# Designing a nanobody against a surface-adhesin E family protein

The target is a surface-adhesin E family protein from the Burkholderia cepacia complex.

Target sequence: MSLLSMACLAEGQELFQLSNSGQQQRYLDVDSVKRLEDEQVDFAIRQISSRGYRPATASERVAISATEYVVDCRRNRWKSVKIRYITDEGKDVGHADVPAPDRTWNDIAPGGELETVRNKLCATG

Starting nanobody, numbered sequentially rather than by an antibody scheme: QVQLQESGGGLVEAGGSLRLSCLGSGLTSSILAMGWFRQAPGKEREFVASIWRSGSVTNYADSVKGRFTISRDNAKNTVYLQMSSLKPEDTAVYYCAGTLRDGYQVWGQGTQVTVSS

Predicted structure:
Amino acid sequence: MSLLSMACLAEGQELFQLSNSGQQQRYLDVDSVKRLEDEQVDFAIRQISSRGYRPATASERVAISATEYVVDCRRNRWKSVKIRYITDEGKDVGHADVPAPDRTWNDIAPGGELETVRNKLCATG
Amino acid sequence: QVQLQESGGGLVEAGGSLRLSCLGSGLTSSILAMGWFRQAPGKEREFVASIWRSGSVTNYADSVKGRFTISRDNAKNTVYLQMSSLKPEDTAVYYCAGTLRDGYQVWGQGTQVTVSS
């Protein structure tokens, strides 16, 4: 039983599993979904990994990242906008805002996680 | 599928300079940011420097500011770490890391840097 898994569930977040490779699990954070204008949807995917990232100034392990995306349901494309780093106790220990020049649109690839998310979040057409 | 390969490590005298290279291969258009981490024996891997794909923002650990410079050559899919004024405490295995547009992290195999006093 992992304290990381228990901390994630204790936050009361509704999560939809996207993938599980044994050491790495990825979830759509259903409670993060925000509908925007122009048929766009903002949401986060949480990645839980036993191989953590440790910030240079802290002793805390970062075992969770939450990447914020925007999907354009009309044009079938996506971009990432922010990555947050979270300890196994749920503490937010930093983030990286994707700079404007790097917030470029990408086509949604068939068979990928973002196709699954698009189908779930853009389903009424 | 992104692979990272470091090169340029070696032995250098204190006060000297060394340039590390990190070559990205495979689906490199998926790379959002690249950076360098290092791990000294018996210590945890620590952040050194990072650079976004656009080159617009660079970040450095306090311990290397003013001595190390990160840069990238997009045509070669290569990120460089220019290290100057090297100290024995810079001795470590240096790892290249990439953050993909989907938030996934990829790592190289590491290159040894040894700074003799």

However plausible they look, all structures and binding effects here are computed, not measured.

## S54Y/D102Y

If we make S54Y/D102Y in the nanobody, do we lose affinity? Yes, predicted affinity falls. The mutant puts aromatic rings in place of a small serine in CDR2 and an acid in CDR3. Neither it nor the starting design docks reliably, so contacts cannot explain the loss.

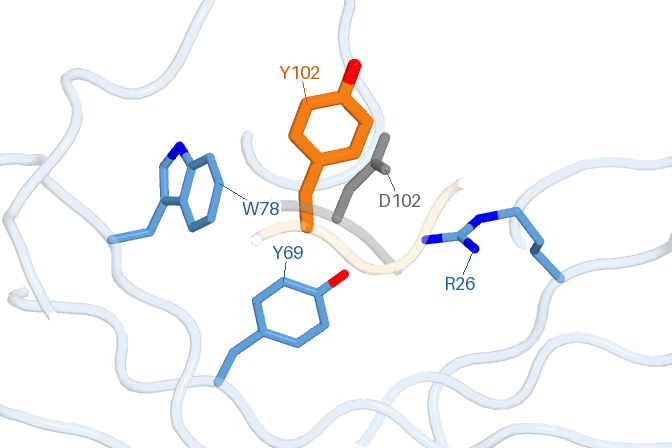
D102Y near target R26, Y69 and W78, with the old side chain gray, the new one orange and target residues blue. These views use one predicted model apiece and draw its polar contacts as dashes; the text goes by what most predictions agree on, which may be fewer bonds.

## L32V/D102F

Is complex formation favoured or disfavoured by L32V/D102F? Disfavoured, in the prediction. Valine shortens a CDR1 side chain, and phenylalanine removes a negative charge from CDR3. The binding mode remains uncertain, and we keep the starting design.

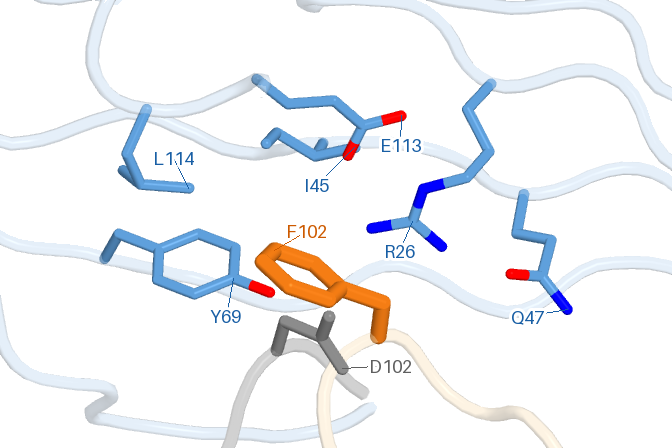
D102F with target R26, Q47, Y69 and E113.

## L32M/S54R

Compare L32M/S54R with the starting design: which binds more tightly? The starting design is predicted to. Methionine is a more flexible hydrophobic residue than leucine, and arginine adds length and positive charge, but there is no dependable structure in which to judge either.

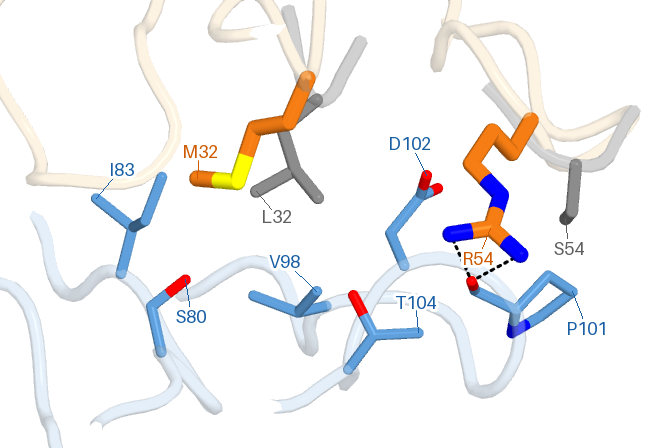
L32M/S54R with target V98, P101 and D102.

## S54R/R101V

Could you tell whether S54R/R101V improves on the starting design? It does not; modelled binding declines. The pair adds a positive charge to CDR2 and removes one from CDR3. Once more, the placement is too uncertain to show why.

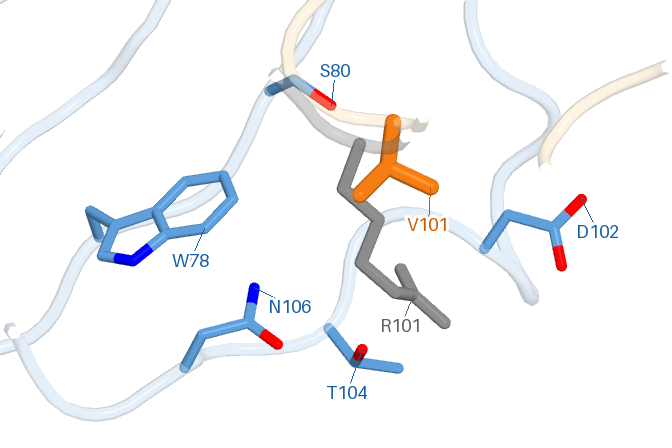
R101V with target W78, S80, D102 and T104.

## Y104R

If we make Y104R, do we lose affinity? No, we gain predicted affinity, and this mutant becomes the best design so far.

With tyrosine at this CDR3 position, the nanobody has no well-defined place on the target. With arginine it does, and R104 forms a salt bridge with target E113. It also lies against target R26, bringing two positive charges close. Arginines can stack through their flat ends, and the nearby acid may offset the repulsion.

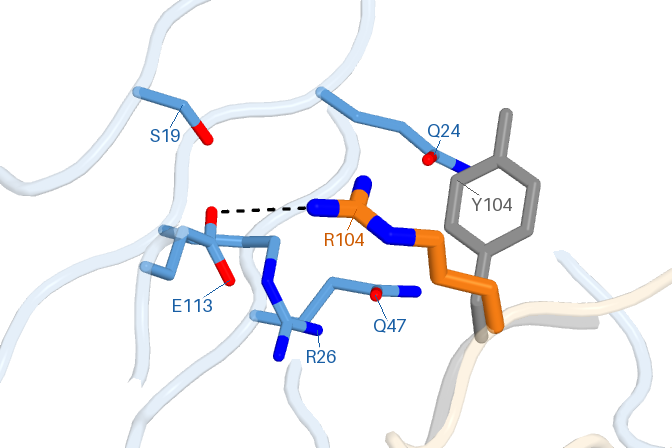
Y104R with target Q24, R26 and E113.

## S54Y

Does S54Y favour or disfavour complex formation? It is predicted to disfavour it strongly. In the best design so far, S54 rests against target P101 and makes both backbone and side-chain hydrogen bonds with target D102. The mutant no longer docks convincingly. Tyrosine keeps a hydroxyl, but probably holds it too far out for a site that suits serine.

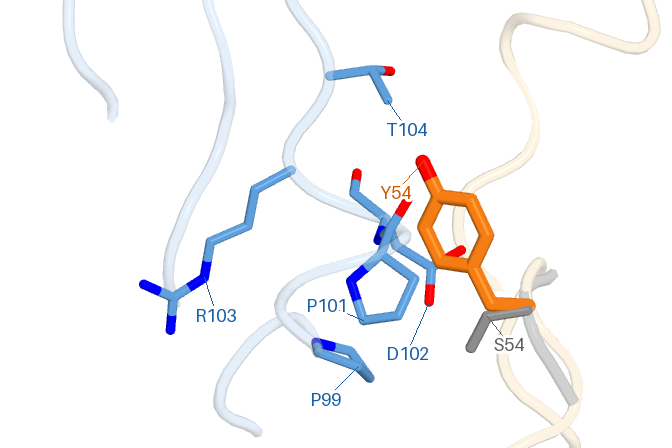
S54Y laid onto the earlier design's pose, with target P101, D102 and R103.

## L32Q/G103L

Which binds more tightly, L32Q/G103L or the best design so far? The best design so far, by computation. There, L32 makes a hydrophobic contact with target V98, while G103 grazes target Q47, T67 and Y69. The mutant cannot be placed reliably. A polar amide may suit the valine poorly, or leucine may need room that glycine does not; the pair cannot separate these possibilities.

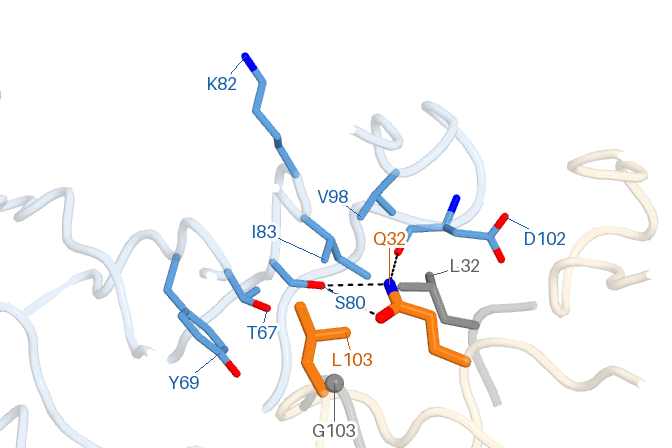
L32Q/G103L with target T67, Y69, V98 and D102.

## S54D

Compared with the best design so far, does S54D improve binding? No, predicted binding declines sharply, and the docking becomes uncertain. Aspartate is much smaller than tyrosine, so bulk is unlikely to be the whole story here. It would replace serine's hydrogen-bond donor with a negative charge beside the acidic target D102. Both replacements plausibly disrupt the same short polar contact.

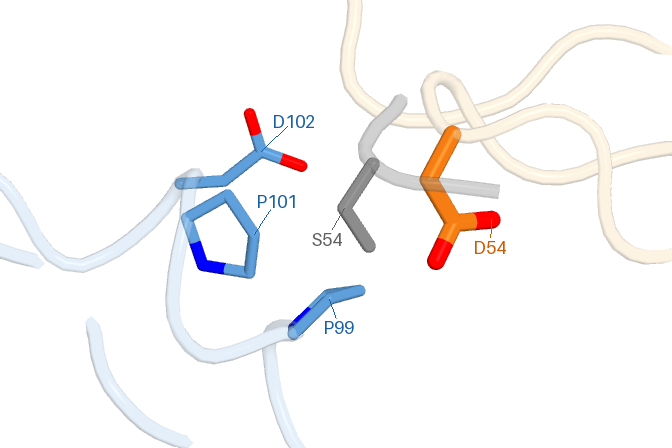
S54D with target P99, P101 and D102.

## A33L/G98I

If we make A33L/G98I, do we lose affinity? No, the predicted gain is large, and both replacements are carried forward.

Neither makes much contact itself. In CDR1, A33 brushes target A56 and T57, whereas L33 brushes target I83 and Y85. At the base of CDR3, G98 just reaches target A56, and I98 has no consistent target partner.

Elsewhere, V57 now meets target P99, W107 meets target Y53, and G103 gains a backbone hydrogen bond to target R26, although R101 loses one to target S80. The larger hydrophobic side chains may fill space within the nanobody and brace its loops. Neither can be credited alone.

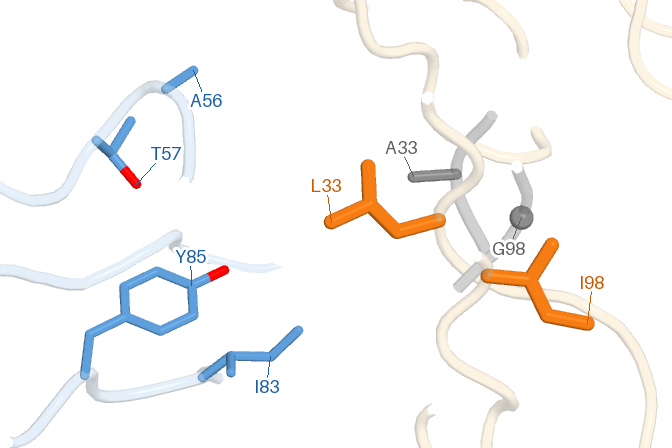
A33L/G98I with target A56, T57, I83 and Y85.

## V57P/Q105E

Is complex formation favoured or disfavoured by V57P/Q105E? Favoured, in the model, so both join the best design so far.

In CDR2, P57 touches target P99 more lightly than valine does. In CDR3, Q105 lies against target Y53, hydrogen-bonds to it and has a backbone bond to target Q47. E105 instead hydrogen-bonds to target Y53 and S65, with a backbone bond to target Q24. G103 picks up the bond to target Q47, and W107 gains contact with target R51. The benefit could come from this rearranged network, from proline stiffening CDR2, or from both.

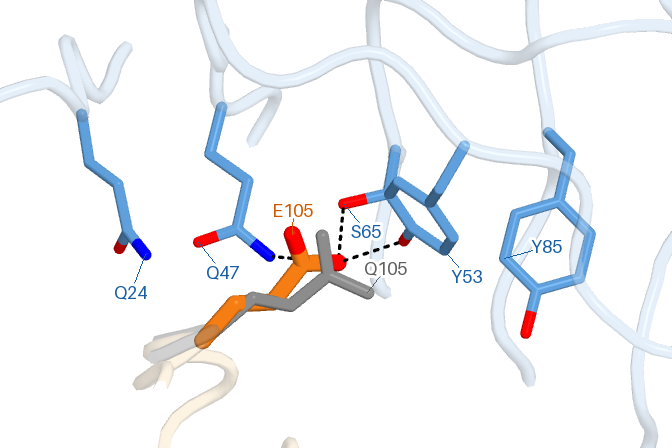
Q105E with target Q24, Q47, Y53 and S65.

## E105L

Compare E105L with the best design so far: which binds more tightly? The mutant is predicted to, and we carry it forward.

Leucine gives up glutamate's hydrogen bonds to target Y53 and S65, keeps the backbone bond to target Q24, and settles against target Y53. Hydrophobic contact with that ring seems worth more than polar bonds that require a charged group to shed water. The gain comes despite E44 and W107 losing their packing against target R61 and R51, respectively, and nanobody D102 approaching the like-charged target E113.

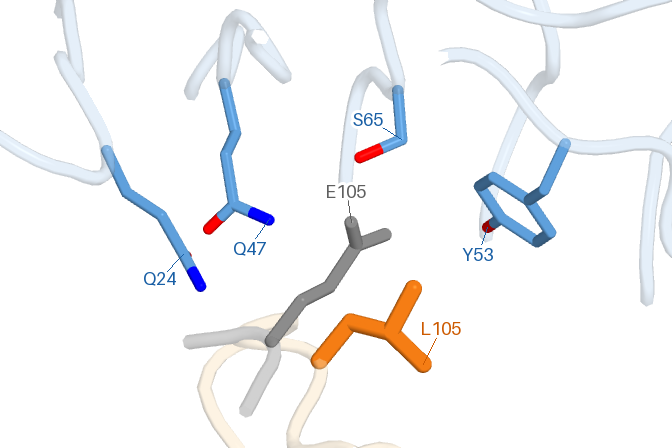
E105L with target Q24, Y53 and S65.

## S56R

Could you tell whether S56R binds better than the best design so far? It does not; expected binding declines. S56 sits at the interface's edge in CDR2, skimming target P99 and D102. Arginine only skims the proline and finds no salt bridge. G103 regains its bond to target R26 and nanobody D102 moves away from target E113, so the contacts do not readily explain the decline.

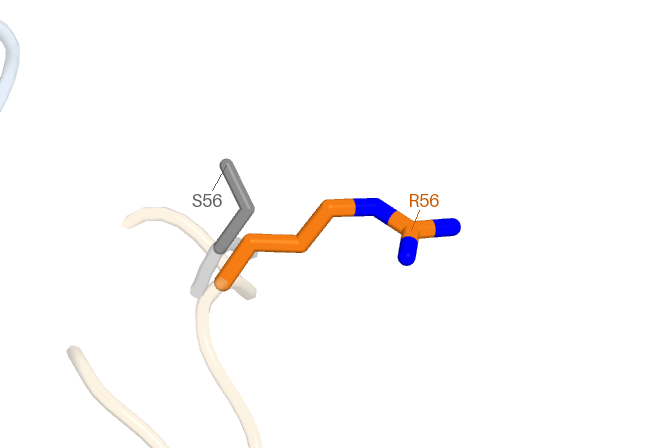
S56R, with no target residue close enough to be drawn.

## S50L/G103S

If we make S50L/G103S, do we lose affinity? Yes, predicted affinity falls steeply, and no trustworthy binding mode remains. Beforehand, S50 in CDR2 only brushes target A56, and G103 makes a backbone hydrogen bond to target Q47. Glycine may allow a close approach that serine, like leucine earlier, hinders. Both mutants carry a second replacement, however, and the bulk of L50 could equally be responsible here.

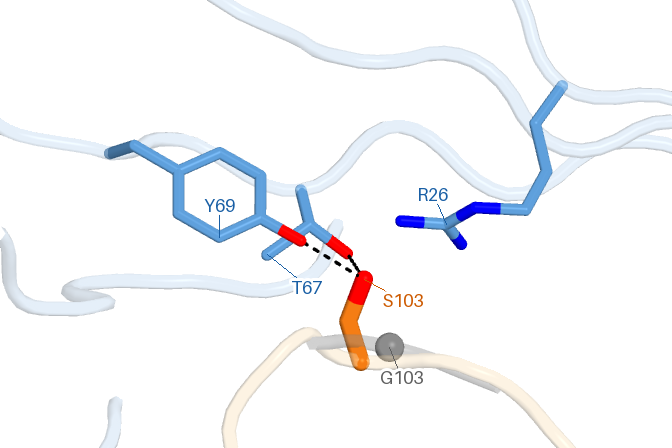
G103S with target R26, T67 and Y69.

## W52Y

Is complex formation favoured or disfavoured by W52Y? Strongly disfavoured, according to the prediction. W52 in CDR2 spreads across target A96, D97, V98 and P99. Tyrosine keeps the packing only at target P99 and adds a hydrogen bond to the backbone of target D97.

Nearby, S54 loses both hydrogen bonds to target D102, and new contacts with target R61, W78 and N106 elsewhere do not compensate. Tryptophan's broad ring probably both covers this stretch and positions the loop for S54.

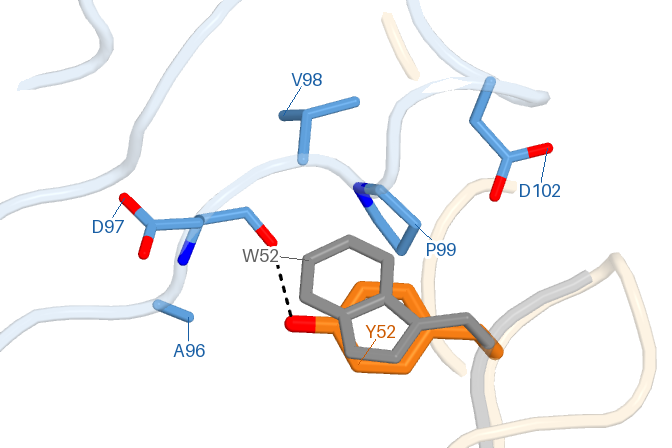
W52Y with target A96, D97, V98 and P99.

## L32F/R104F

Which binds more tightly, L32F/R104F or the best design so far? The best design so far, by a wide predicted margin. F32 keeps leucine's contacts with target V98 and D102 and adds target S80. F104 still lies against target R26 and adds target Q24, but the salt bridge to target E113 is gone. That loss is a likely cause, since arginine also outperforms tyrosine here, though F32 may contribute.

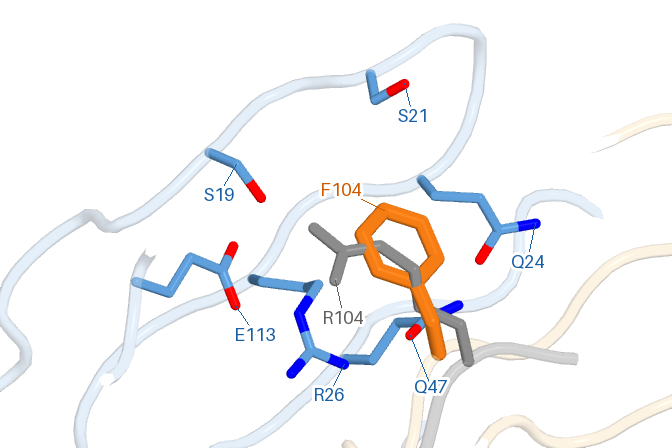
R104F with target Q24, R26 and E113.

## L32K/L105W

Compared with the best design so far, does L32K/L105W improve binding? No, computed binding declines greatly, and the mutant has no reliable placement. Lysine would bring a charge to where L32 meets the hydrophobic target V98. Tryptophan may be too large to sit against target Y53 while keeping L105's backbone bond to target Q24. Either could account for the loss.

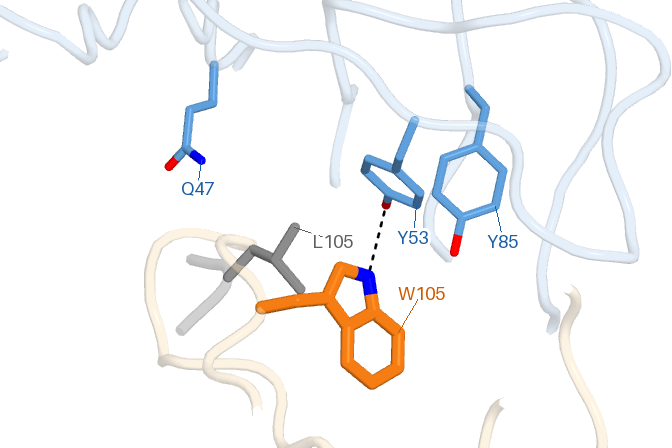
L105W with target Q47, Y53 and Y85.

## A33L/V57P/G98I/Y104R/Q105L

The best design overall carries these five replacements. It has a confidently modelled interface and is predicted to bind far better than the starting nanobody.

Final sequence: QVQLQESGGGLVEAGGSLRLSCLGSGLTSSILLMGWFRQAPGKEREFVASIWRSGSPTNYADSVKGRFTISRDNAKNTVYLQMSSLKPEDTAVYYCAITLRDGRLVWGQGTQVTVSS

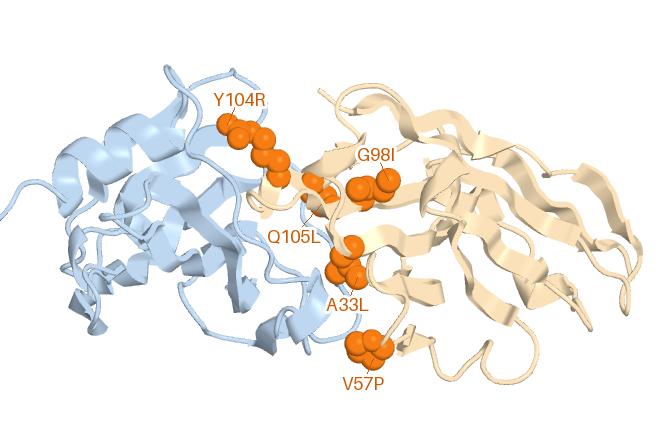
The whole final complex, with the target pale blue, the nanobody pale orange and side chains that differ from the start as orange spheres.

## What this target wants from a binder

In CDR3, the predictions favour arginine at 104, reaching target E113, and a medium-sized hydrophobic residue at 105, against target Y53. Backbone hydrogen bonds tie nanobody R101, D102, G103 and L105 to target S80, R26, Y69, Q47 and Q24, so the loop's shape probably matters too.

In CDR2, they favour tryptophan at 52 across target A96 to P99, and serine at 54 beside target D102. In CDR1, L32 covers target V98. The framework also takes part, with F37, F47 and W107 around target Y53, P55 and A56, and E44 paired with target R61. Hydrophobic L33 and I98 are favoured as a pair despite little direct contact, while proline at 57 is supported only alongside a change at 105.

The predictions argue against a smaller ring at 52, bulk or negative charge at 54, arginine at 56 and an aromatic residue in place of R104. They also suggest keeping L32 and G103, though less firmly, because those positions change only in double mutants.